# Single substitutions in a minibinder against a Pseudoclavibacter helvolus MmcQ/YjbR protein

The surface covered by the binder ran from the target's N-terminus, along an exposed strand and across a hydrophobic patch, to a helix end and its neighbouring loops. The target was an MmcQ/YjbR family DNA-binding protein from Pseudoclavibacter helvolus, possibly a single domain of it, and the binder had 90 residues.

Target sequence: MALTPDERRLALTAGRLFGVMATKAGQESPHPLRAVPFEGGVAVFRAVRGGGMILVGDDESVMFRASSYTFDRALEEFSAGERTQVESFGRG

Starting design: NSIEVNEKPEGSEKLSPEKLKEEVEKAKTDEEFKKILDDLVDYVASLPVAGIKLSEEEKKILIDLLEKGLGKYVPPKVFKNVKKIIEENQ

Computed backbone of the complex, before any changes:
Amino acid sequence: MALTPDERRLALTAGRLFGVMATKAGQESPHPLRAVPFEGGVAVFRAVRGGGMILVGDDESVMFRASSYTFDRALEEFSAGERTQVESFGRG
Amino acid sequence: NSIEVNEKPEGSEKLSPEKLKEEVEKAKTDEEFKKILDDLVDYVASLPVAGIKLSEEEKKILIDLLEKGLGKYVPPKVFKNVKKIIEENQ
């Protein structure tokens, strides 16, 4: 299924944040991203093991969770209001 | 980075410095070492975002992996940047 324009915009936000993380680690290798829409936003995963996930809400707020989280668990925490400060992606 | 609408990946095993060390010890091929390197880099890059704090033992494991276990597979820019993230983890 194709993403709607709004879903694509949210997914690109997550892609940018993954890009900031990768750049900070010295990576230039592009890893494909997978996007899964859900009620209230879009979840974005790296297409490799260990990449983690970023959930992006319709309000453009974000939450990062490590790959040890299942999607269902991450969604539960996101729905409960858990968020990641955007500044955390570039800190270092 | 391209974004593809597709199935979500399966949940991954929990990664930790000990797990990464164990995988390096079992690895045999260049492909296996490069894959573990990718996993290590992703794990370390996620630490500040996930709020994960490493013990001194965990930091040593990761730095030893960068220097010795994975050494020749680690590009210089990745080595420098990842080591900095590990050392600055609080």
């Amino acid at each position: 299924m194709a993403l709607t324009p709004d879903e694509r915009r949210l997914a690109l936000t997550a892609g940018r944040l993954f890009g900031v993380m990768a750049t900070k680690a010295g990576q230039e290798s592009p890893h494909p991203l997978r996007a899964v829409p859900f009620e209230g936003g879009v979840a974005v995963f790296r297409a490799v093991r260990g990449g983690g996930m970023i959930l992006v809400g319709d309000d453009e707020s974000v939450m990062f969770r490590a790959s040890s989280y299942t999607f269902d668990r991450a969604l539960e925490e996101f729905s409960a209001g858990e968020r990641t400060q955007v500044e955390s992606f570039g800190r270092g | 980075n391209s974004i593809e609408v597709n199935e979500k990946p399966e949940g991954s095993e929990k990664l930790s410095p000990e797990k990464l060390k164990e995988e390096v010890e079992k690895a045999k091929t260049d492909e296996e070492f490069k894959k573990i390197l990718d996993d290590l880099v992703d794990y370390v890059a996620s630490l500040p975002v996930a709020g994960i704090k490493l013990s001194e033992e965990e930091k040593k494991i990761l730095i030893d992996l960068l220097e010795k276990g994975l050494g020749k597979y680690v590009p210089p820019k990745v080595f420098k940047n990842v080591k900095k993230i590990i050392e600055e983890n609080q």

In the starting model, the binder's N-terminal strand paired with target L33 and A35. Its helix 2 lay against target Q27, R46, R49 and the patch formed by M21, F64 and F89, while helix 4 covered target K24, A25 and G26.

All structures and changes in binding described here came from computational prediction, and none was measured experimentally. Each variant carried one substitution in the binder and was compared with the current lead, initially the starting design.

## 1. E7V

E7V, in the loop after the binder's strand, was predicted to be neutral. The glutamate had only grazed target V36, and valine made no persistent contact with the target. Removing the charge therefore appeared to cost little, and the hydrophobic replacement found no partner. The starting design remained the lead.

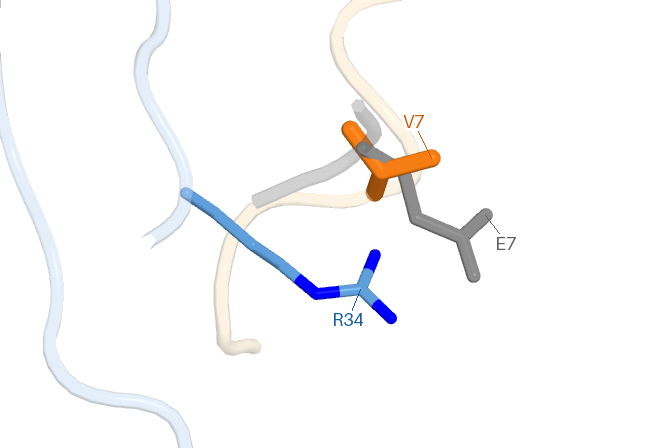
E7V beside target R34, with the old side chain in gray, the new one in orange and target residues in blue. Dashes in these pictures mark polar contacts in a single prediction; the text goes by what most predictions agree on, which may be fewer bonds.

## 2. N81D

Predicted affinity fell with N81D in helix 4, and the substitution was dropped. The asparagine had hydrogen-bonded to the backbone of target K24 and rested against A25 and G26, whereas the variant could not be placed reliably. Aspartate has nearly the same shape but is charged and lacks the amide hydrogens, so the site may have required a neutral hydrogen-bond donor.

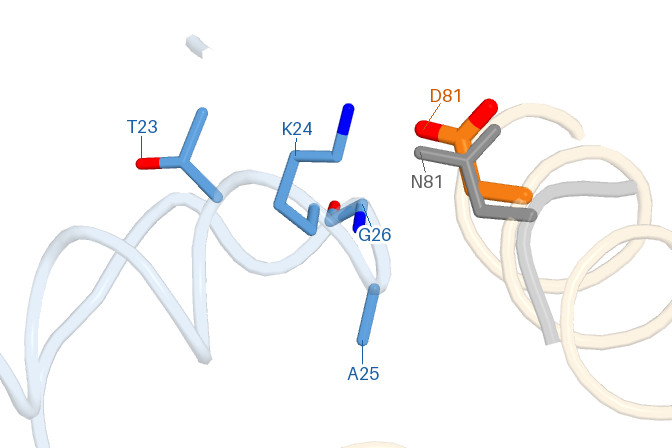
N81D with target T23, K24, A25 and G26.

## 3. V41R

V41R in helix 2 was predicted to weaken binding greatly and was discarded. Valine had sat against target Q27, but with arginine the model found no dependable arrangement of the complex. A long, charged side chain was plausibly hard to accommodate so close to this target loop.

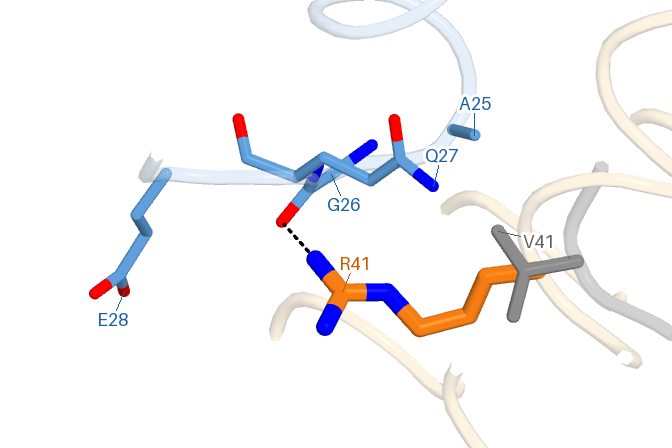
V41R with target A25, G26, Q27 and E28.

## 4. V82Y

The helix 4 substitution V82Y was predicted to be strongly deleterious and was not kept. The valine had contacted target A25, and the variant's binding mode was uncertain. An alanine lets a partner helix approach closely, which probably left too little room for a tyrosine ring.

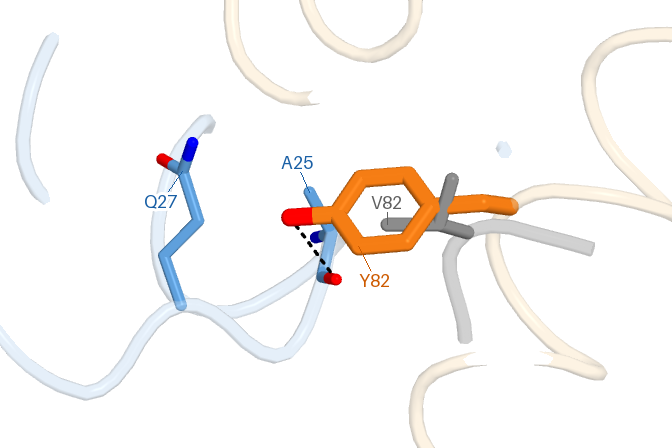
V82Y with target A25 and Q27.

## 5. E4M

E4M, in the binder's strand, left predicted affinity essentially unchanged and was not adopted. Methionine gave up the salt bridge to target R34 but preserved the backbone hydrogen bonds to L33 and A35. Elsewhere, binder D42 gained contact with target G50, and binder I85 lost contact with A25. Main-chain pairing thus seemed to matter more here than charge.

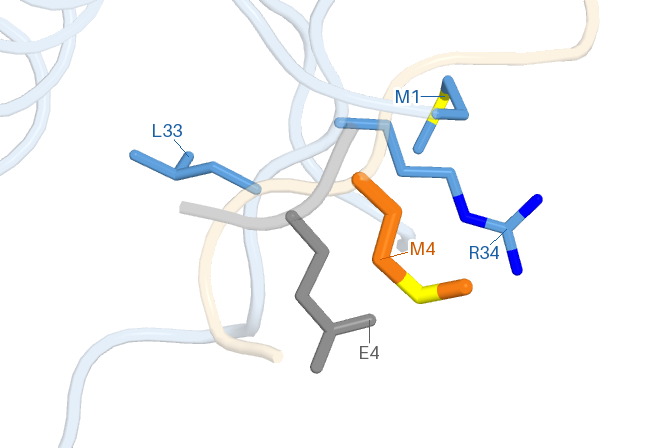
E4M with target M1, L33 and R34.

## 6. D42N

D42N in helix 2 was predicted to strengthen binding, and this variant became the current lead. Aspartate had formed a salt bridge with target R46, while asparagine stayed in contact with R46 and hydrogen-bonded to target Q27. Binder D38 also gained hydrogen bonds to target Q27 and H31, and binder V49 reached target S88.

An amide can both donate and accept hydrogen bonds, which suits a glutamine partner. The wider polar network apparently outweighed the lost ion pair.

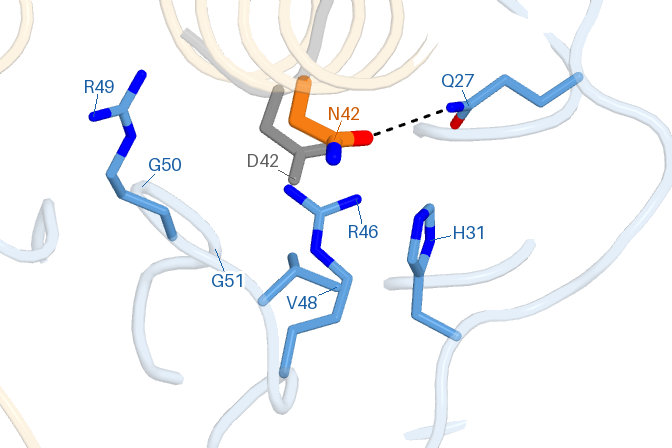
D42N with target Q27, H31, R46, V48, R49, G50 and G51.

## 7. A50K

Predicted affinity dropped sharply with A50K in helix 2, so the D42N design remained the lead. Lysine kept the alanine's contact with target F64 and extended to A66, and binder S12 gained a hydrogen bond to the backbone of target S67. However, binder D38 lost its bond to target Q27, and binder V49 and N81 lost side-chain contact with target S88 and K24, respectively. A long, charged residue on this nonpolar surface may have disturbed the seating of the helices.

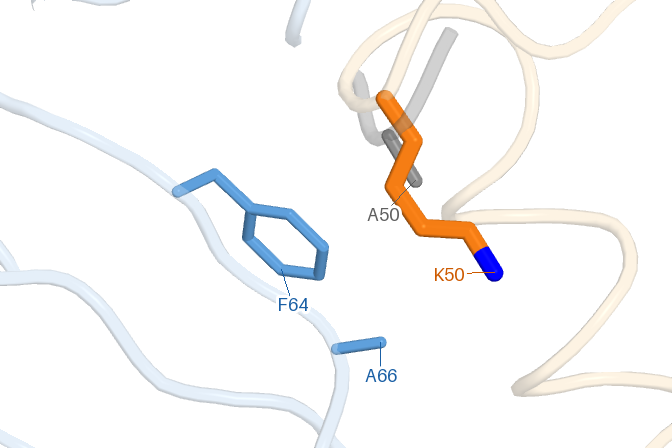
A50K with target F64 and A66.

## 8. V49I

V49I, also in helix 2, was predicted to be deleterious and was set aside. Like valine, isoleucine met target M21, F64 and F89, but it no longer reached S88, and binder I85 lost contact with target A25. The patch suited nonpolar chemistry, yet one extra methylene group seemed enough to spoil the fit.

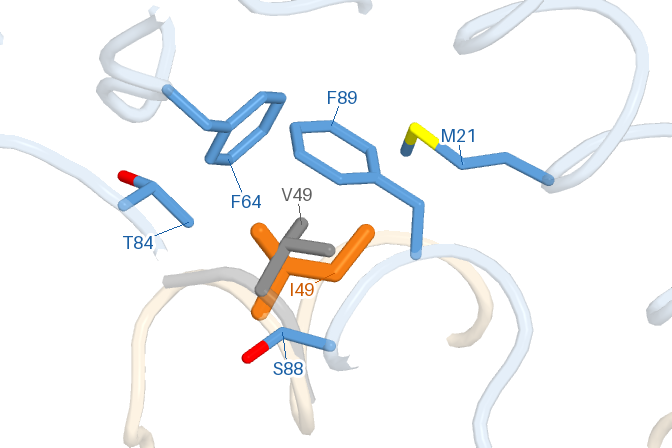
V49I with target M21, F64, T84, S88 and F89.

## 9. L15Y

With L15Y, in the loop before helix 1, predicted affinity fell steeply, and the lead was unchanged. Leucine had lain against target R49, and no trustworthy pose emerged for the variant. Tyrosine often stacks well with arginine, but its rigid ring may not have fitted the space beside this loop.

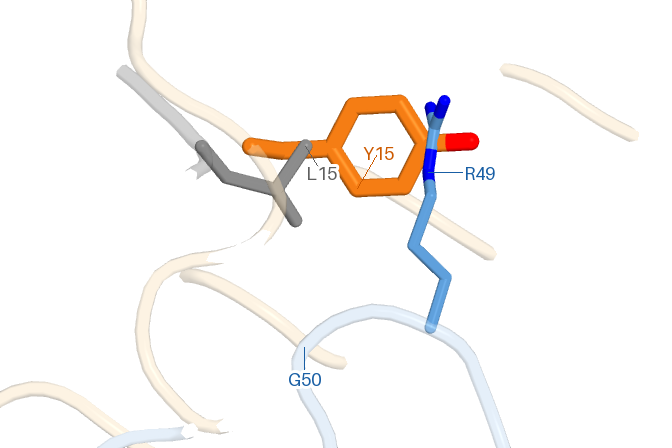
L15Y near target R49 and G50, with the variant laid onto the earlier design's pose.

## 10. E7R

Reversing a loop charge with E7R was predicted to be neutral, and the substitution was not carried forward. Arginine, like glutamate, only brushed target V36. Together with E7V, this suggested a peripheral position that accepted acidic, basic and nonpolar residues alike.

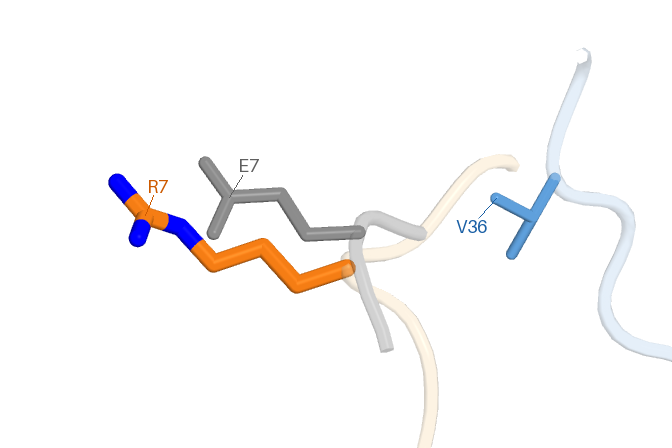
E7R with target V36.

## 11. L15R

L15R made no appreciable difference to predicted binding, and leucine was retained. Arginine maintained the contact with target R49, although it brought like charges together. Binder D39 lost its close packing against R49, while binder S12 gained a hydrogen bond to the backbone of target S67. A flexible chain can lie along its neighbour and turn its charge aside, which might explain why arginine was tolerated where tyrosine was not.

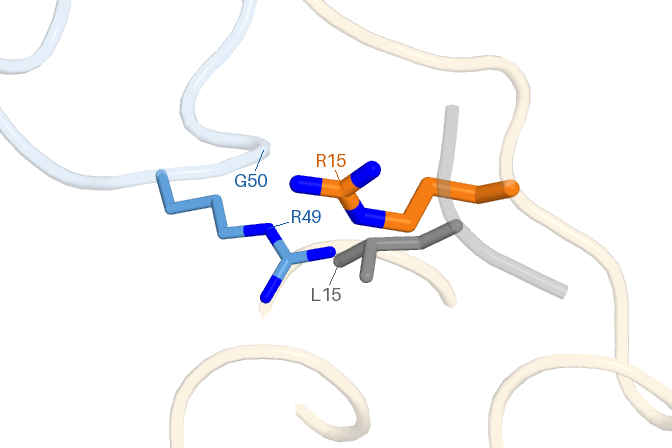
L15R with target R49 and G50.

## 12. P48S

P48S in helix 2 was predicted to be highly deleterious and was rejected. The proline had made only marginal contact with target K24 and S88, yet the serine variant could not be positioned with confidence. Those contacts did not explain so large an effect. Proline may instead have fixed the local backbone, presenting binder residues 49 and 50 to the hydrophobic patch.

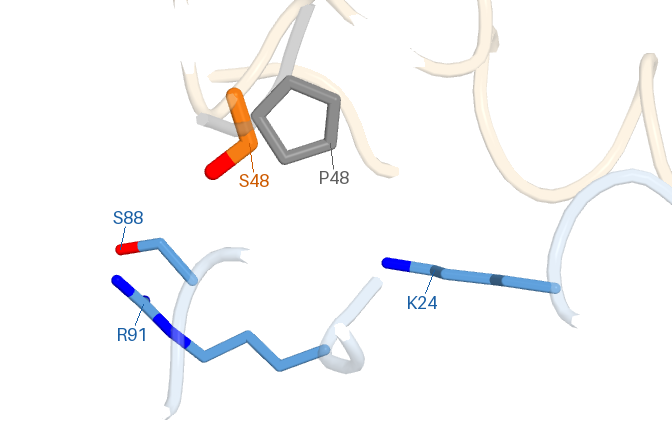
P48S near target K24, S88 and R91, with the variant laid onto the earlier design's pose.

## 13. V49P

Predicted affinity rose with V49P in helix 2, making D42N+V49P the current lead. Proline touched the same target residues as valine: M21, F64, S88 and F89. The new interactions lay elsewhere, with binder S46 hydrogen-bonding to the backbone of target G50 and binder S12 to that of target S67.

Since the larger isoleucine had been unfavourable, the site seemed to prefer a compact nonpolar residue. Proline's ring may also have restrained the backbone in a shape that seated the binder better.

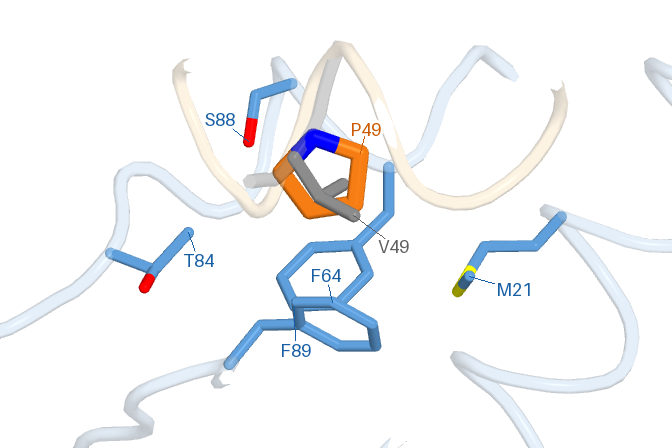
V49P with target M21, F64, T84, S88 and F89.

## 14. V41L

V41L in helix 2 was predicted to weaken binding and was not taken further. Leucine preserved the contact with target Q27, and binder N42 even gained a hydrogen bond to target R46, so the contacts offered no clear cause. Both leucine and arginine are longer than valine, however, and a limit on length would account for both results.

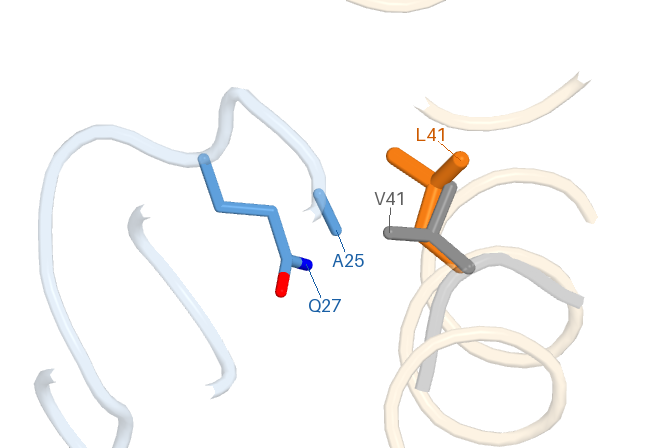
V41L with target A25 and Q27.

## 15. V78I

The helix 4 substitution V78I was predicted to be neutral, leaving the lead as it stood. Either side chain rested against target G26, and in the variant binder K19 came near the like-charged target R49. There was apparently room for a slightly larger branched residue, but no net reward.

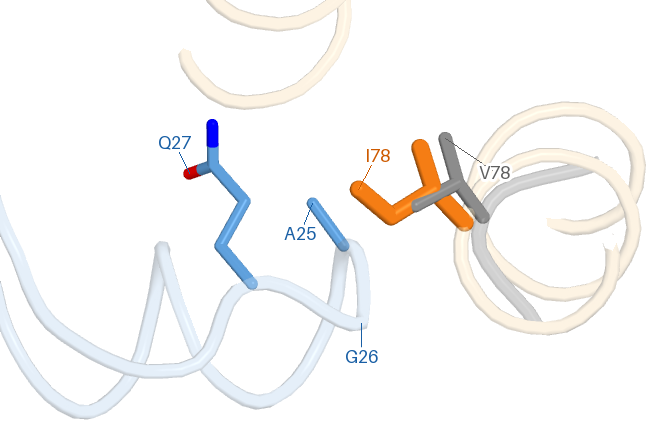
V78I with target A25, G26 and Q27.

## 16. K8N

Predicted affinity held steady with K8N, in the loop following the strand, and lysine was kept. It had lain against target F71 and formed a salt bridge with D72, whereas asparagine made no lasting contact. Binder I3 also lost target L12 and L33, and binder S46 lost its bond to target G50. Conversely, binder E13 formed a salt bridge with target R49, and binder A45 met target M21. These gains may have offset the losses.

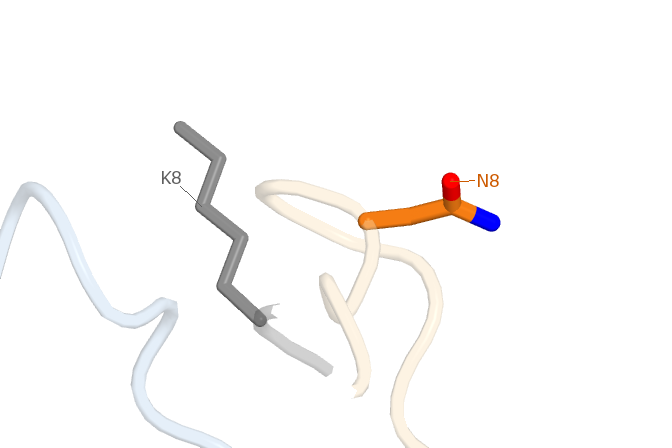
K8N, with the old binder laid onto the new pose and no target residue close enough to be drawn.

## 17. E23D

E23D in helix 1 was predicted to have little effect and was not adopted. The shorter aspartate still formed the salt bridge with target R49. Binder K19 drew near that arginine, and binder S46 lost its hydrogen bond to target G50. Either acid seemed adequate, perhaps because the long arginine side chain could adjust to its partner.

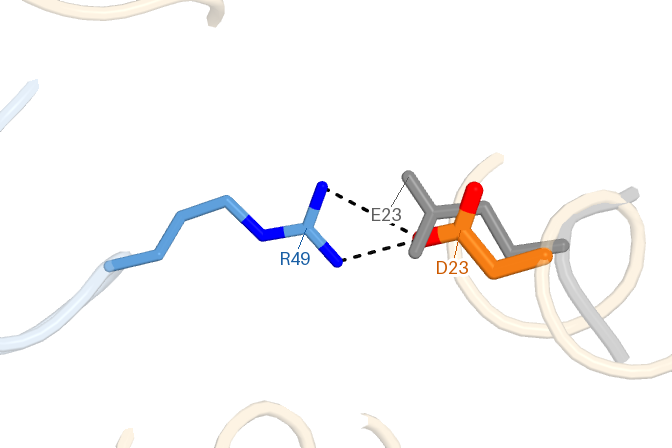
E23D with target R49.

## 18. I85W

I85W in helix 4 was predicted to weaken binding severely, and isoleucine stayed. Tryptophan retained the contacts with target K24 and A25 and added G92, while binder N42 gained a hydrogen bond to target R46. However, binder N81 no longer lay closely against target K24 and G26, and binder S46 lost its bond to target G50. The bulky indole probably displaced the neighbouring turn of helix 4.

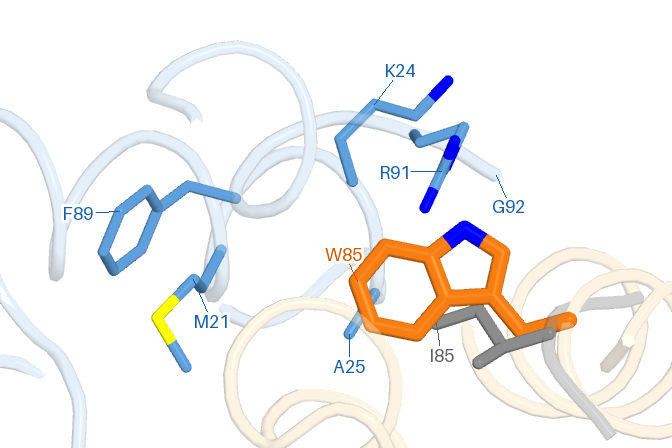
I85W with target M21, K24, A25, F89, R91 and G92.

## 19. N81I

A large fall in predicted affinity followed N81I in helix 4, which was discarded. Isoleucine kept only the contact with target A25, losing those with K24 and G26 and the hydrogen bond to the K24 backbone. Binder K77 and V82 lost contact with target G26 and A25, respectively, and binder S46 lost its bond to target G50. Neither isoleucine nor aspartate offers a side-chain donor, supporting the inference that the asparagine amide anchored this helix.

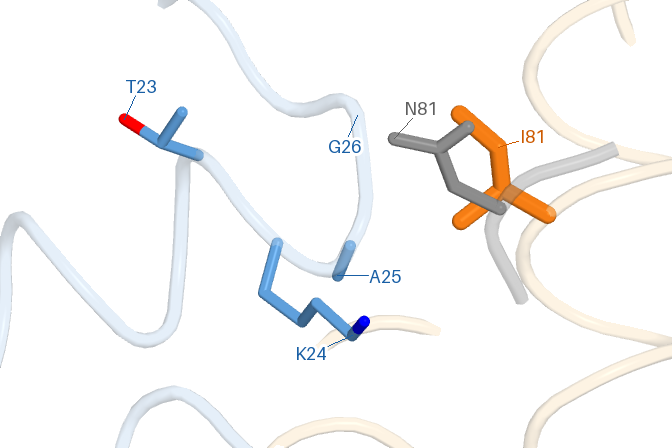
N81I with target T23, K24, A25 and G26.

## The final design and the preferences of the target

The best design overall was D42N+V49P. Its interface was modelled with confidence, and its predicted binding was much stronger than that of the starting design.

Final sequence: NSIEVNEKPEGSEKLSPEKLKEEVEKAKTDEEFKKILDDLVNYVASLPPAGIKLSEEEKKILIDLLEKGLGKYVPPKVFKNVKKIIEENQ

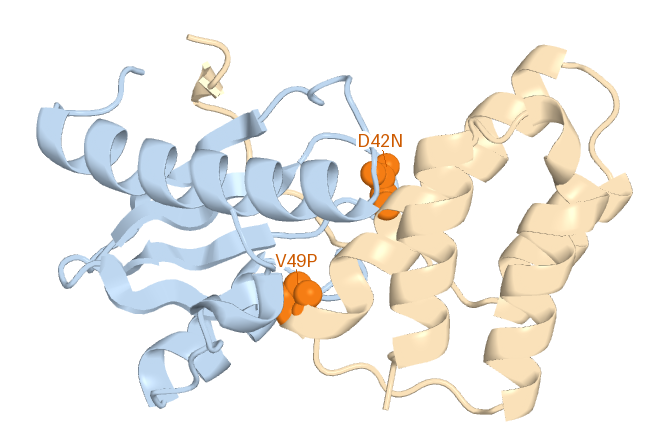
The final complex, with the target in pale blue, the binder in pale orange and the side chains that differ from the start as orange spheres.

The predictions placed most of the sensitive positions in binder helices 2 and 4. Over the target patch of M21, F64 and F89, they favoured compact nonpolar residues: proline at binder position 49 and alanine at 50, preceded by proline at 48. Beside target Q27, they favoured a short valine at 41 and asparagine over aspartate at 42. Along target K24 to G26, they favoured asparagine at 81 to bond with the backbone, supported by valine at 82, isoleucine at 85 and either of these at 78.

The margins were more permissive. Binder position 4 kept its strand pairing without a salt bridge, positions 7 and 8 tolerated the replacements tried, and either acid at 23 paired with target R49. Strand residues I3 and V5 covered nonpolar target residues but were never varied.

The predictions argued against aromatic bulk at binder positions 15, 82 and 85, longer side chains at 41, 49 and 50, and loss of the proline at 48 or the amide at 81. Overall, they favoured small, closely fitting side chains, with neutral amides placed to hydrogen-bond to target Q27 and the backbone of K24.